Interviewer: The target is a class I SAM-dependent methyltransferase from Caballeronia, possibly one domain of it: MSWTAGYNNSVAYTTGFYQEQSPTYLNACLVMQRVAPPSIEKFTYCELGFGQGLTSLILAATHPQGDFYACDFNPVHVLAAASIRDEAKLSNLTLPENSFGELAQGKVELPMFDYITMHGIISWISDETRAQIVQFLKRYLKPGGVVQVSYNAMPGLAQVLPLRRSRRGYA

The starting nanobody, numbered sequentially along its chain, is: QVQLQESGGGLVQAGGSLRLSCAVSGITDDIAVEYWYRQAPGKQRELVAIIFKKGVTLYADSAKGRFTISRDNTKNTVYLQMDNLKPEDTAVYYCNAIRGGVFYWGQGTQVTVSS

Modelled complex:
């Protein structure tokens, strides 16, 4: 399933946008669990495995105070999303063209993130890619930052589990 | 707050056309994105078409070339023109808006395409 740009050349996109990846939704979930969320007045956000980039494009457009990054394993997805970002003039979305392995190894300057989200990728990727995701989280998640993992929805249900990094770093 | 009211759904034969309307009211300044999604029974919701405040439009591959999203700023109304309808387009269609990071939905309008 895919998305296309209006009258011009089209790009492939996923069929869904999930508000469960939004900072507003994630913060509401954390407050209901009696956990202090990151500030939404200024924040950094990274989506891993963004597919056609629909979630990150919408979130960047609707949260001008946020500094958004989106990383994908397929360079075709990166180029397609960048074209739409540029046409929509979104100045707060960075789409690194580096391989995910390079990003996980710290070969590219990225900020620390308040939010790191993943939609529907964790159960479809190799053990090597999972290890790279863990390395990425260790390197780039702020103390007190939030990780959200969601599965591809089976009809009727999606499971969302926000996880927080320890603020102290020791037991 | 933002309120959304969909209209224009109904029963149509395959190959036909419908025009959905979404009247947007309340505090409508700073709406950055408006979009249509649809959901058929037992299926995941599917984003159909998006319009950004700057006028950029995006379409699902299933809608490309057949559907057109547009906005009339003087009427605060978003439209979805659906042409060459197919039975697989049968779904409840929802209009959505995002303002200040907050998501707003309408109640949906049923579109049924008979073969």
């Amino acid at each position: 399933m895919s998305w296309t740009a209006g009258y011009n050349n089209s790009v492939a996109y996923t069929t869904g946008f999930y508000q469960e990846q939004s900072p507003t939704y994630l913060n509401a979930c954390l407050v209901m669990q009696r956990v202090a969320p990151p500030s939404i007045e200024k924040f950094t956000y990274c989506e891993l495995g963004f597919g056609q980039g629909l979630t990150s494009l919408i979130l960047a457009a609707t949260h001008p105070q946020g500094d958004f990054y989106a990383c994908d394993f397929n360079p075709v997805h990166v180029l397609a999303a960048a074209s739409i970002r540029d046409e929509a003039k979104l100045s707060n979305l960075t789409l690194p063209e580096n391989s995910f392995g390079e990003l996980a190894q710290g070969k590219v300057e990225l900020p620390m993130f308040d939010y790191i989200t993943m939609h529907g990728i964790i159960s479809w990727i190799s053990d090597e890619t999972r290890a790279q995701i863990v390395q990425f989280l260790k390197r780039y998640l702020k103390p007190g930052g939030v990780v959200q993992v969601s599965y591809n929805a089976m009809p009727g249900l999606a499971q969302v589990l926000p996880l927080r990094r320890s603020r102290r770093g020791y037991a | 707050q933002v309120q959304l009211q969909e209209s224009g759904g109904g029963l149509v034969q395959a190959g036909g056309s419908l025009r959905l309307s979404c009247a947007v009211s309340g505090i409508t300044d700073d709406i950055a994105v408006e979009y249509w999604y649809r959901q058929a029974p037992g299926k995941q919701r599917e984003l159909v078409a998006i319009i950004f405040k700057k006028g950029v439009t995006l379409y699902a591959d299933s809608a490309k070339g057949r559907f057109t999203i547009s906005r009339d700023n003087t009427k605060n109304t978003v439209y979805l023109q659906m042409d060459n309808l197919k039975p697989e387009d049968t779904a409840v269609y929802y209009c959505n808006a995002i303002r200040g990071g907050v998501f707003y939905w309408g109640q949906g309008t049923q579109v049924t395409v008979s073969s």

Designer: Every structure and binding outcome here is a computed prediction, not a measurement.

Interviewer: The binder's D29, in CDR1, has no steady target contact. If we introduce D29→S, should we expect an improvement?

Designer: No, expect no meaningful change. The pose shifts, but serine makes no steady contact either, so the charge probably matters little. The starting design remains the template, our best so far.

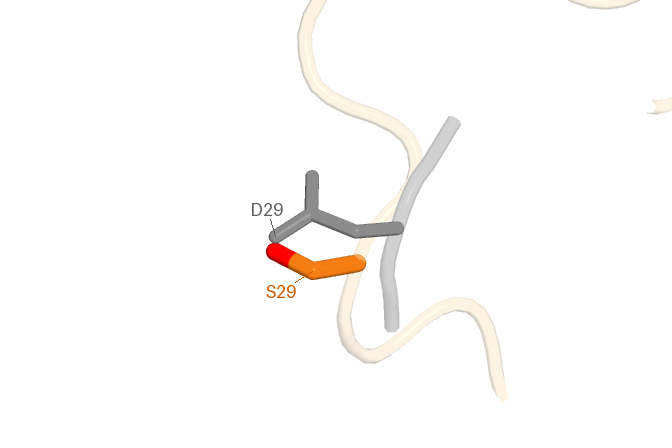
D29→S, with no target residue close enough to draw; close-ups show old side chains gray, new ones orange and target residues blue. Dashes in these pictures mark polar contacts in a single prediction; only those that persist from model to model count as bonds in the text.

Interviewer: The binder's V56, in CDR2, rests against target E87 and A88. In CDR3, G100 grazes target T62, and G101's backbone hydrogen-bonds to target T24. Would V56→A, G100→H and G101→S together be a gain or a loss?

Designer: A predicted gain, and all three enter the template. In a shifted pose, A56 keeps valine's partners, H100 has no steady contact, and S101 hydrogen-bonds to target H63. The binder's F52 and K54 reach target A88, while its F103 loses target S22. The added contacts may help, but no single substitution can take the credit.

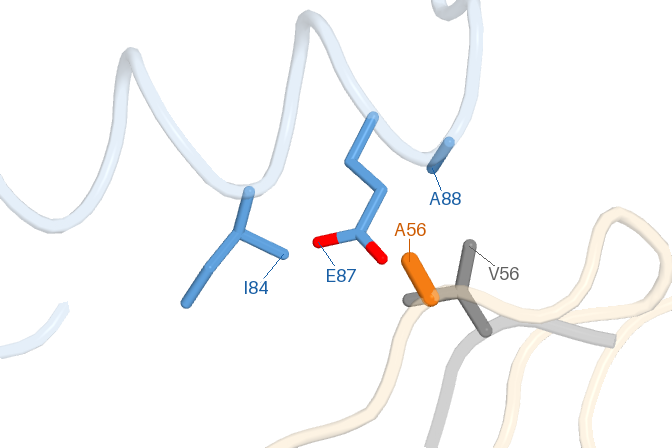
V56→A beside target I84, E87 and A88.

Interviewer: F103, in the binder's CDR3, lies against target F17 and Q19. Does F103→A make it stick better?

Designer: No, predicted binding is far worse, with no reliable pose. A methyl group presumably cannot replace the ring's broad contact.

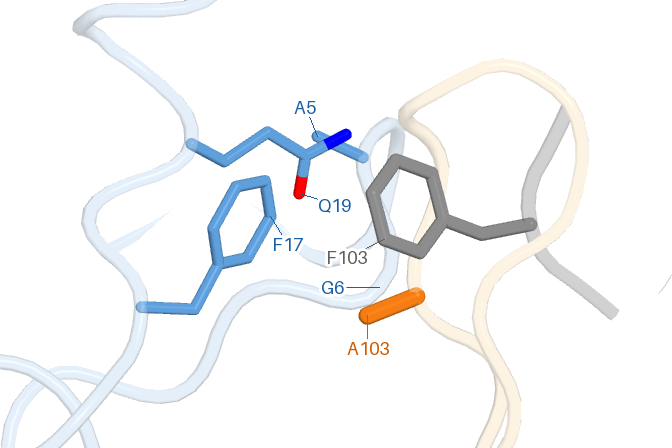
F103→A near target F17 and Q19.

Interviewer: The binder's framework residue L58, just past CDR2, touches target I84. After L58→A, does it attach better?

Designer: No, it is predicted to attach far less well, and has no dependable placement. Shortening leucine probably removes needed hydrophobic contact.

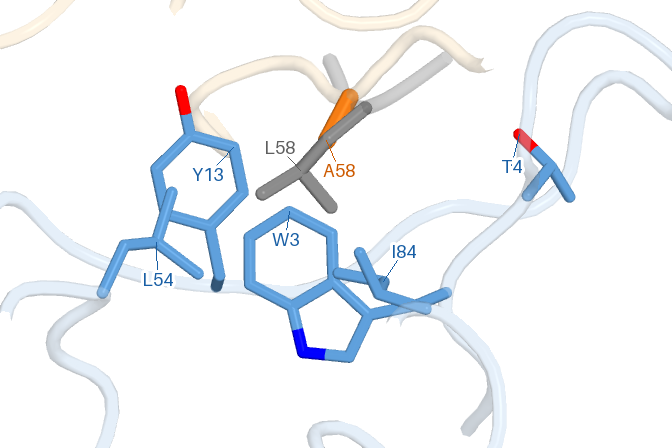
L58→A near target Y13, L54 and I84.

Interviewer: If we instead replace that leucine beside target I84 with L58→F, should we expect an improvement?

Designer: Yes, improvement is expected, and F58 joins the template. The pose shifts and the ring meets target T15, Q52 and L54, while the binder's L47 loses target L54. Given the alanine result, this site seems to reward a large hydrophobic side chain.

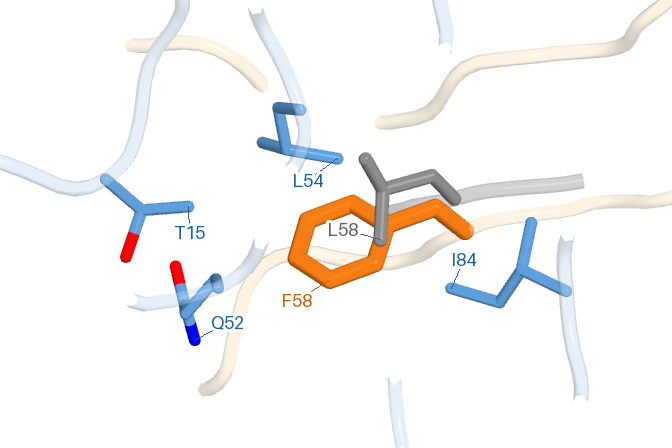
L58→F among target T15, Q52, L54 and I84.

Interviewer: The binder's F52, in CDR2, contacts target L57, I58, A61 and A88. Its S101 hydrogen-bonds to target T24 and H63, and its F103 meets target F17 and Q19. Would F52→M, S101→T and F103→L be a gain or a loss?

Designer: A large predicted loss, with no convincing pose. Giving up two aromatic rings is a plausible cause, though this variant cannot separate the three substitutions.

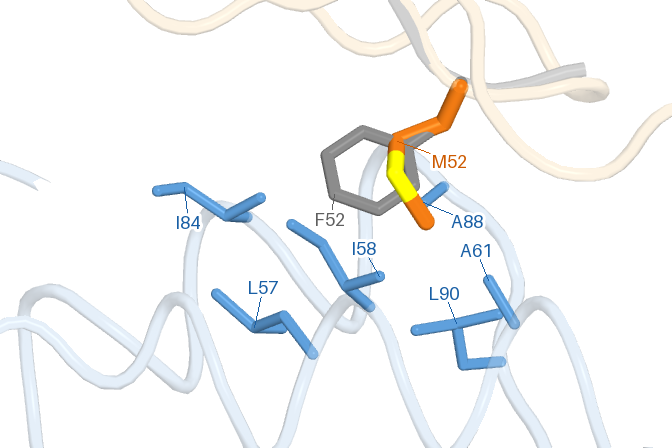
F52→M, overlaid on the template's pose, near target L57, I58, A61 and A88.

Interviewer: K54, in the binder's CDR2, leans on target A88. Does K54→S improve binding?

Designer: No, predicted binding is worse. In a shifted pose, serine still touches A88 and hydrogen-bonds to the backbone of target E87, and the binder's F58 reaches target I84. Those additions don't explain a decline. Perhaps lysine's length, or its positive charge near E87, is useful.

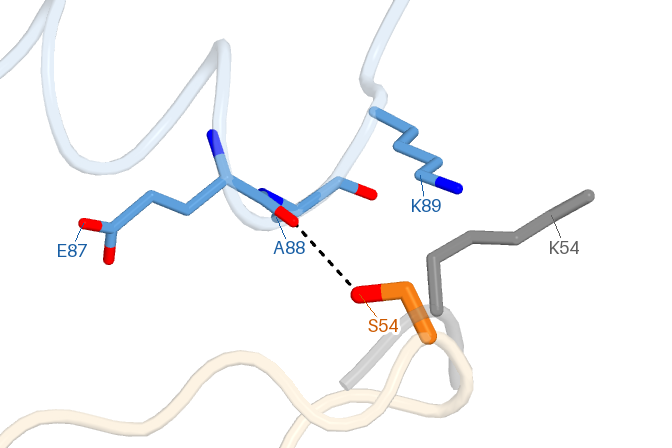
K54→S beside target E87, A88 and K89.

Interviewer: The binder's A32, in CDR1, sits against target A61 and T62. After A32→I, does it attach better?

Designer: No, the prediction is far weaker attachment, without a trustworthy pose. Isoleucine branches right beside the backbone, which may be awkward this close to the target helix.

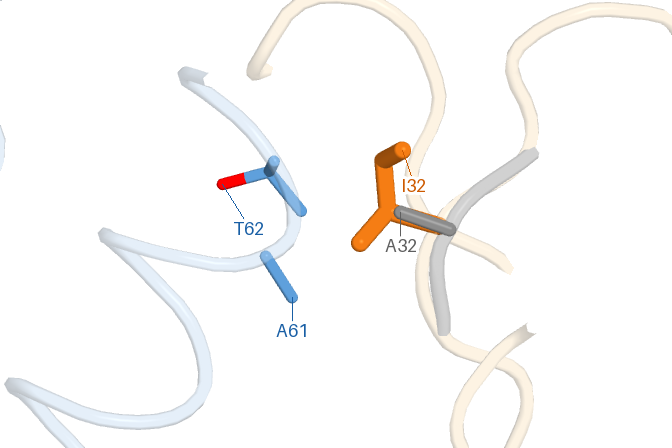
A32→I, overlaid on the template's pose, beside target A61 and T62.

Interviewer: Back to the binder's F103, against target F17 and Q19. Should we expect F103→H to help?

Designer: No, expect a steep decline. Histidine keeps F17 but loses Q19, and the pose shifts, bringing the binder's W105 onto target V11. A smaller, more polar ring seems a poor match for this patch.

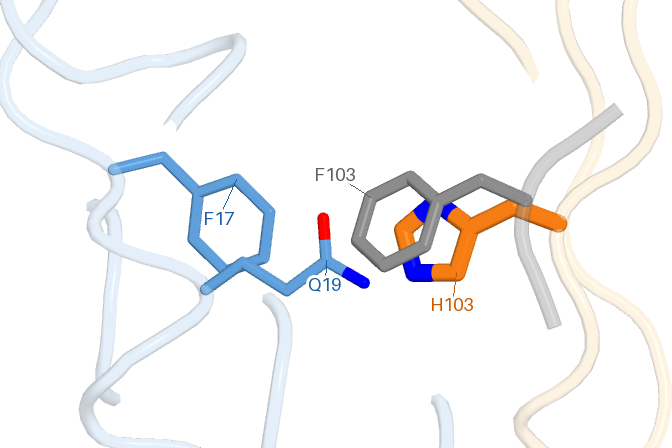
F103→H beside target F17 and Q19.

Interviewer: V33, in the binder's CDR1, touches target I58. Would V33→W be a gain or a loss?

Designer: A large loss is predicted, and no credible pose emerges. Tryptophan is probably too bulky for the space valine occupies against the helix.

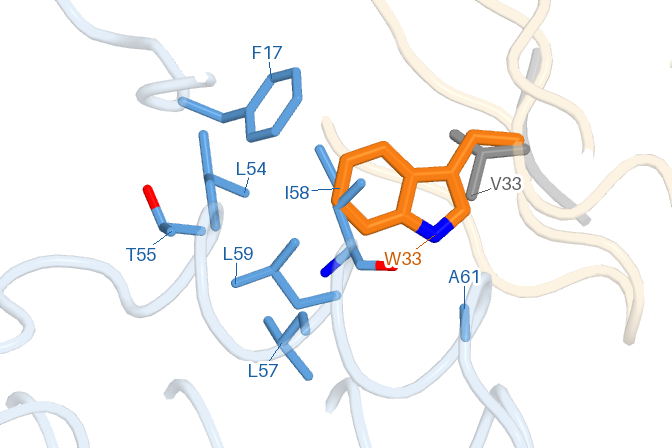
V33→W, overlaid on the template's pose, near target F17, L54, L57 and I58.

Interviewer: Does F103→L alone, at the binder's contact with target F17 and Q19, make it stick better?

Designer: No, modelled binding is far worse, with no reliable placement. Hydrophobicity alone appears insufficient without a broad, flat ring. This substitution could also account for the loss in the earlier triple variant, leaving the effects of F52→M and S101→T unknown.

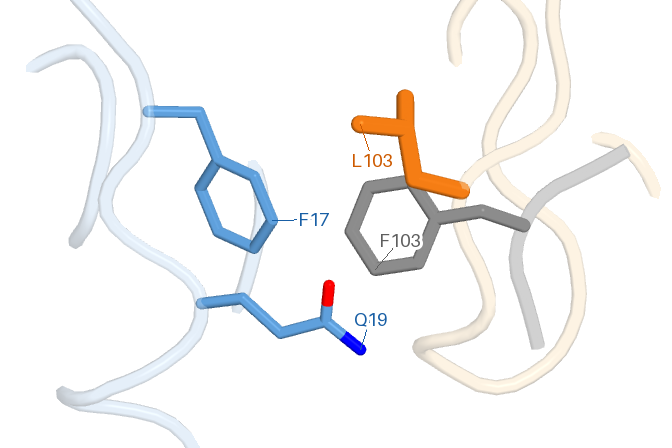
F103→L beside target F17 and Q19.

Interviewer: And after F103→Y, facing those same target residues, does the binder attach better?

Designer: Yes, it is predicted to attach better, so Y103 enters the template. Tyrosine keeps the six-membered ring and both contacts. Its hydroxyl makes no evident new bond, so the contacts don't explain the gain.

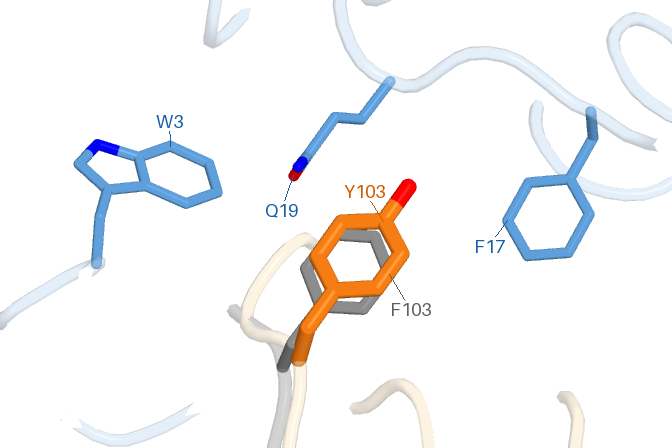
F103→Y near target W3, F17 and Q19.

Interviewer: In the binder's CDR3, I98 touches target T62, Y103 meets target F17 and Q19, and Y104 has no steady contact. Should we expect improvement from I98→V, Y103→I and Y104→M?

Designer: No, expect a large decline, with no dependable pose. Losing the ring at 103 fits the earlier pattern, but the other substitutions may contribute.

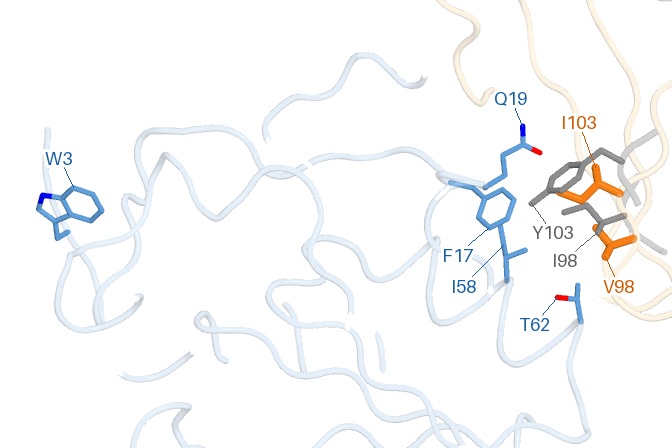
Y103→I and I98→V near target F17, Q19, I58 and T62.

Interviewer: The binder's S101 touches target T24 and hydrogen-bonds to both it and H63. Would S101→E be a gain or a loss?

Designer: Neither, by prediction, so the template keeps serine. The pose shifts, and glutamate holds both bonds, adds one to target S22 and lies against H63. The cost of taking a charged group out of water may offset the extra bond.

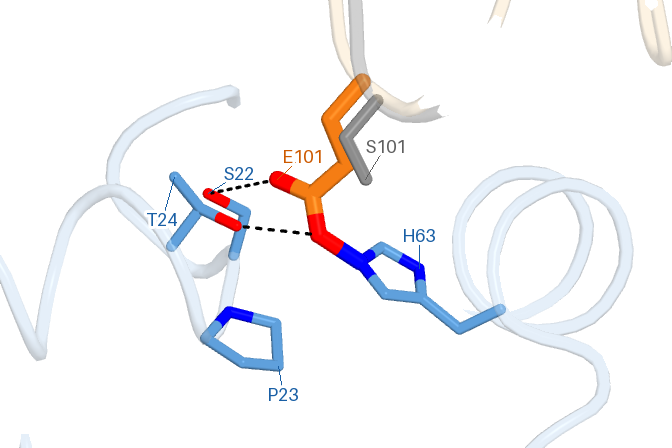
S101→E among target S22, P23, T24 and H63.

Interviewer: Y35, at the end of the binder's CDR1, has no steady target contact. Does Y35→F improve binding?

Designer: Yes, predicted binding improves, and F35 goes into the template. The ring now contacts target I58. Without the polar hydroxyl, it probably settles more easily against that hydrophobic side chain.

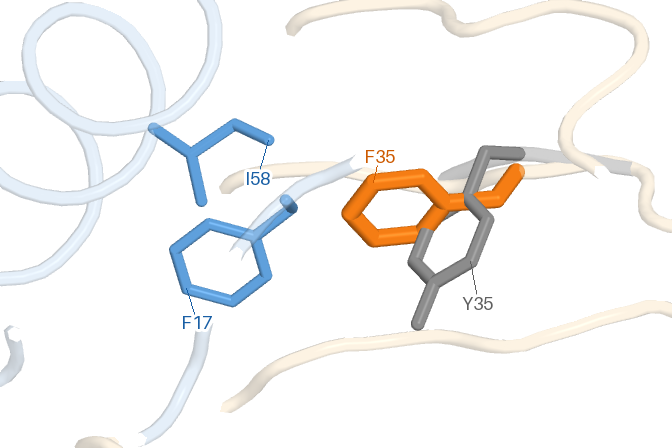
Y35→F near target F17 and I58.

Interviewer: The binder's I98 rests on target T62. After I98→L, does it attach better?

Designer: No, it is expected to attach less well. Leucine still touches T62 and the binder's L47 gains target T15, but its V33 loses target I58. The different branching may disturb neighbouring packing.

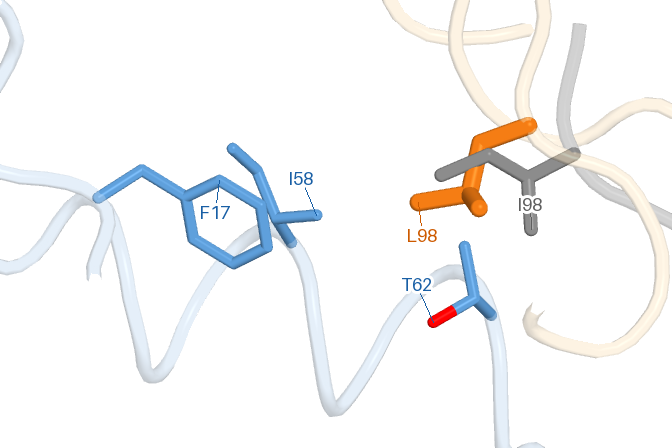
I98→L near target F17, I58 and T62.

Interviewer: If we introduce A32→F, where the binder's alanine meets target A61 and T62, should we expect an improvement?

Designer: Yes, improvement is expected, and F32 is kept. The ring only brushes those residues, but the pose shifts: the binder's I31 reaches target T62 and P64, and its I98 reaches target F17. The benefit may therefore be indirect. Size alone seems not to explain isoleucine's loss here; shape may, although the template has also changed since then.

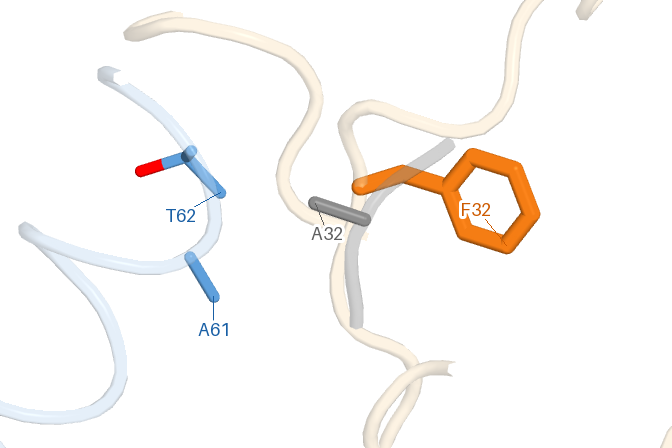
A32→F beside target A61 and T62.

Interviewer: Which design is best overall?

Designer: The one carrying A32→F, Y35→F, V56→A, L58→F, G100→H, G101→S and F103→Y. Its interface is modelled with confidence, and its predicted binding is far better than the starting design's: QVQLQESGGGLVQAGGSLRLSCAVSGITDDIFVEFWYRQAPGKQRELVAIIFKKGATFYADSAKGRFTISRDNTKNTVYLQMDNLKPEDTAVYYCNAIRHSVYYWGQGTQVTVSS

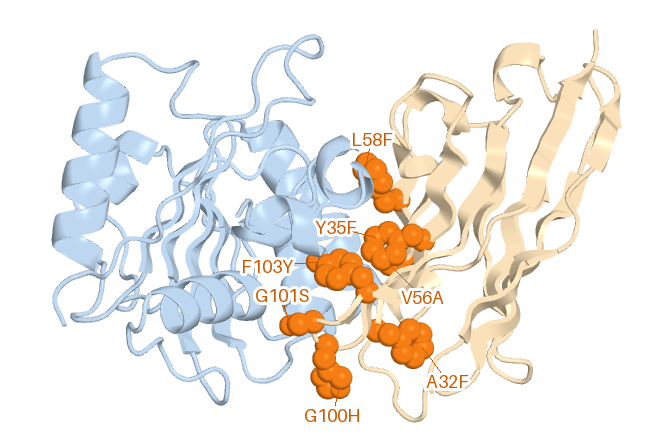
The final complex, with the target pale blue, the binder pale orange and side chains that differ from the start as orange spheres.

Interviewer: What does this target want from a binder?

Designer: The predictions favor hydrophobic cover for its helical face from L54 to T62, and for I84 and A88. The binder's V33, F35, I50, F52 and F58 supply that, with phenylalanine preferred over tyrosine at 35 and over leucine at 58. Target F17 and Q19 call for a six-membered aromatic ring at binder position 103, ideally tyrosine.

Elsewhere on the binder, the predictions favor isoleucine at 98 against target F17 and T62, lysine at 54 beside target A88 and K89, and phenylalanine at 32, perhaps for how it positions its neighbours. At 101, serine and glutamate serve about equally as hydrogen-bond partners for target T24 and H63.

They argue against alanine, leucine or histidine at 103, alanine at 58, tryptophan at 33, isoleucine at 32, leucine at 98 and serine at 54. An extra hydrogen bond is no guarantee of better predicted binding; well-fitted hydrophobic shapes seem to matter more.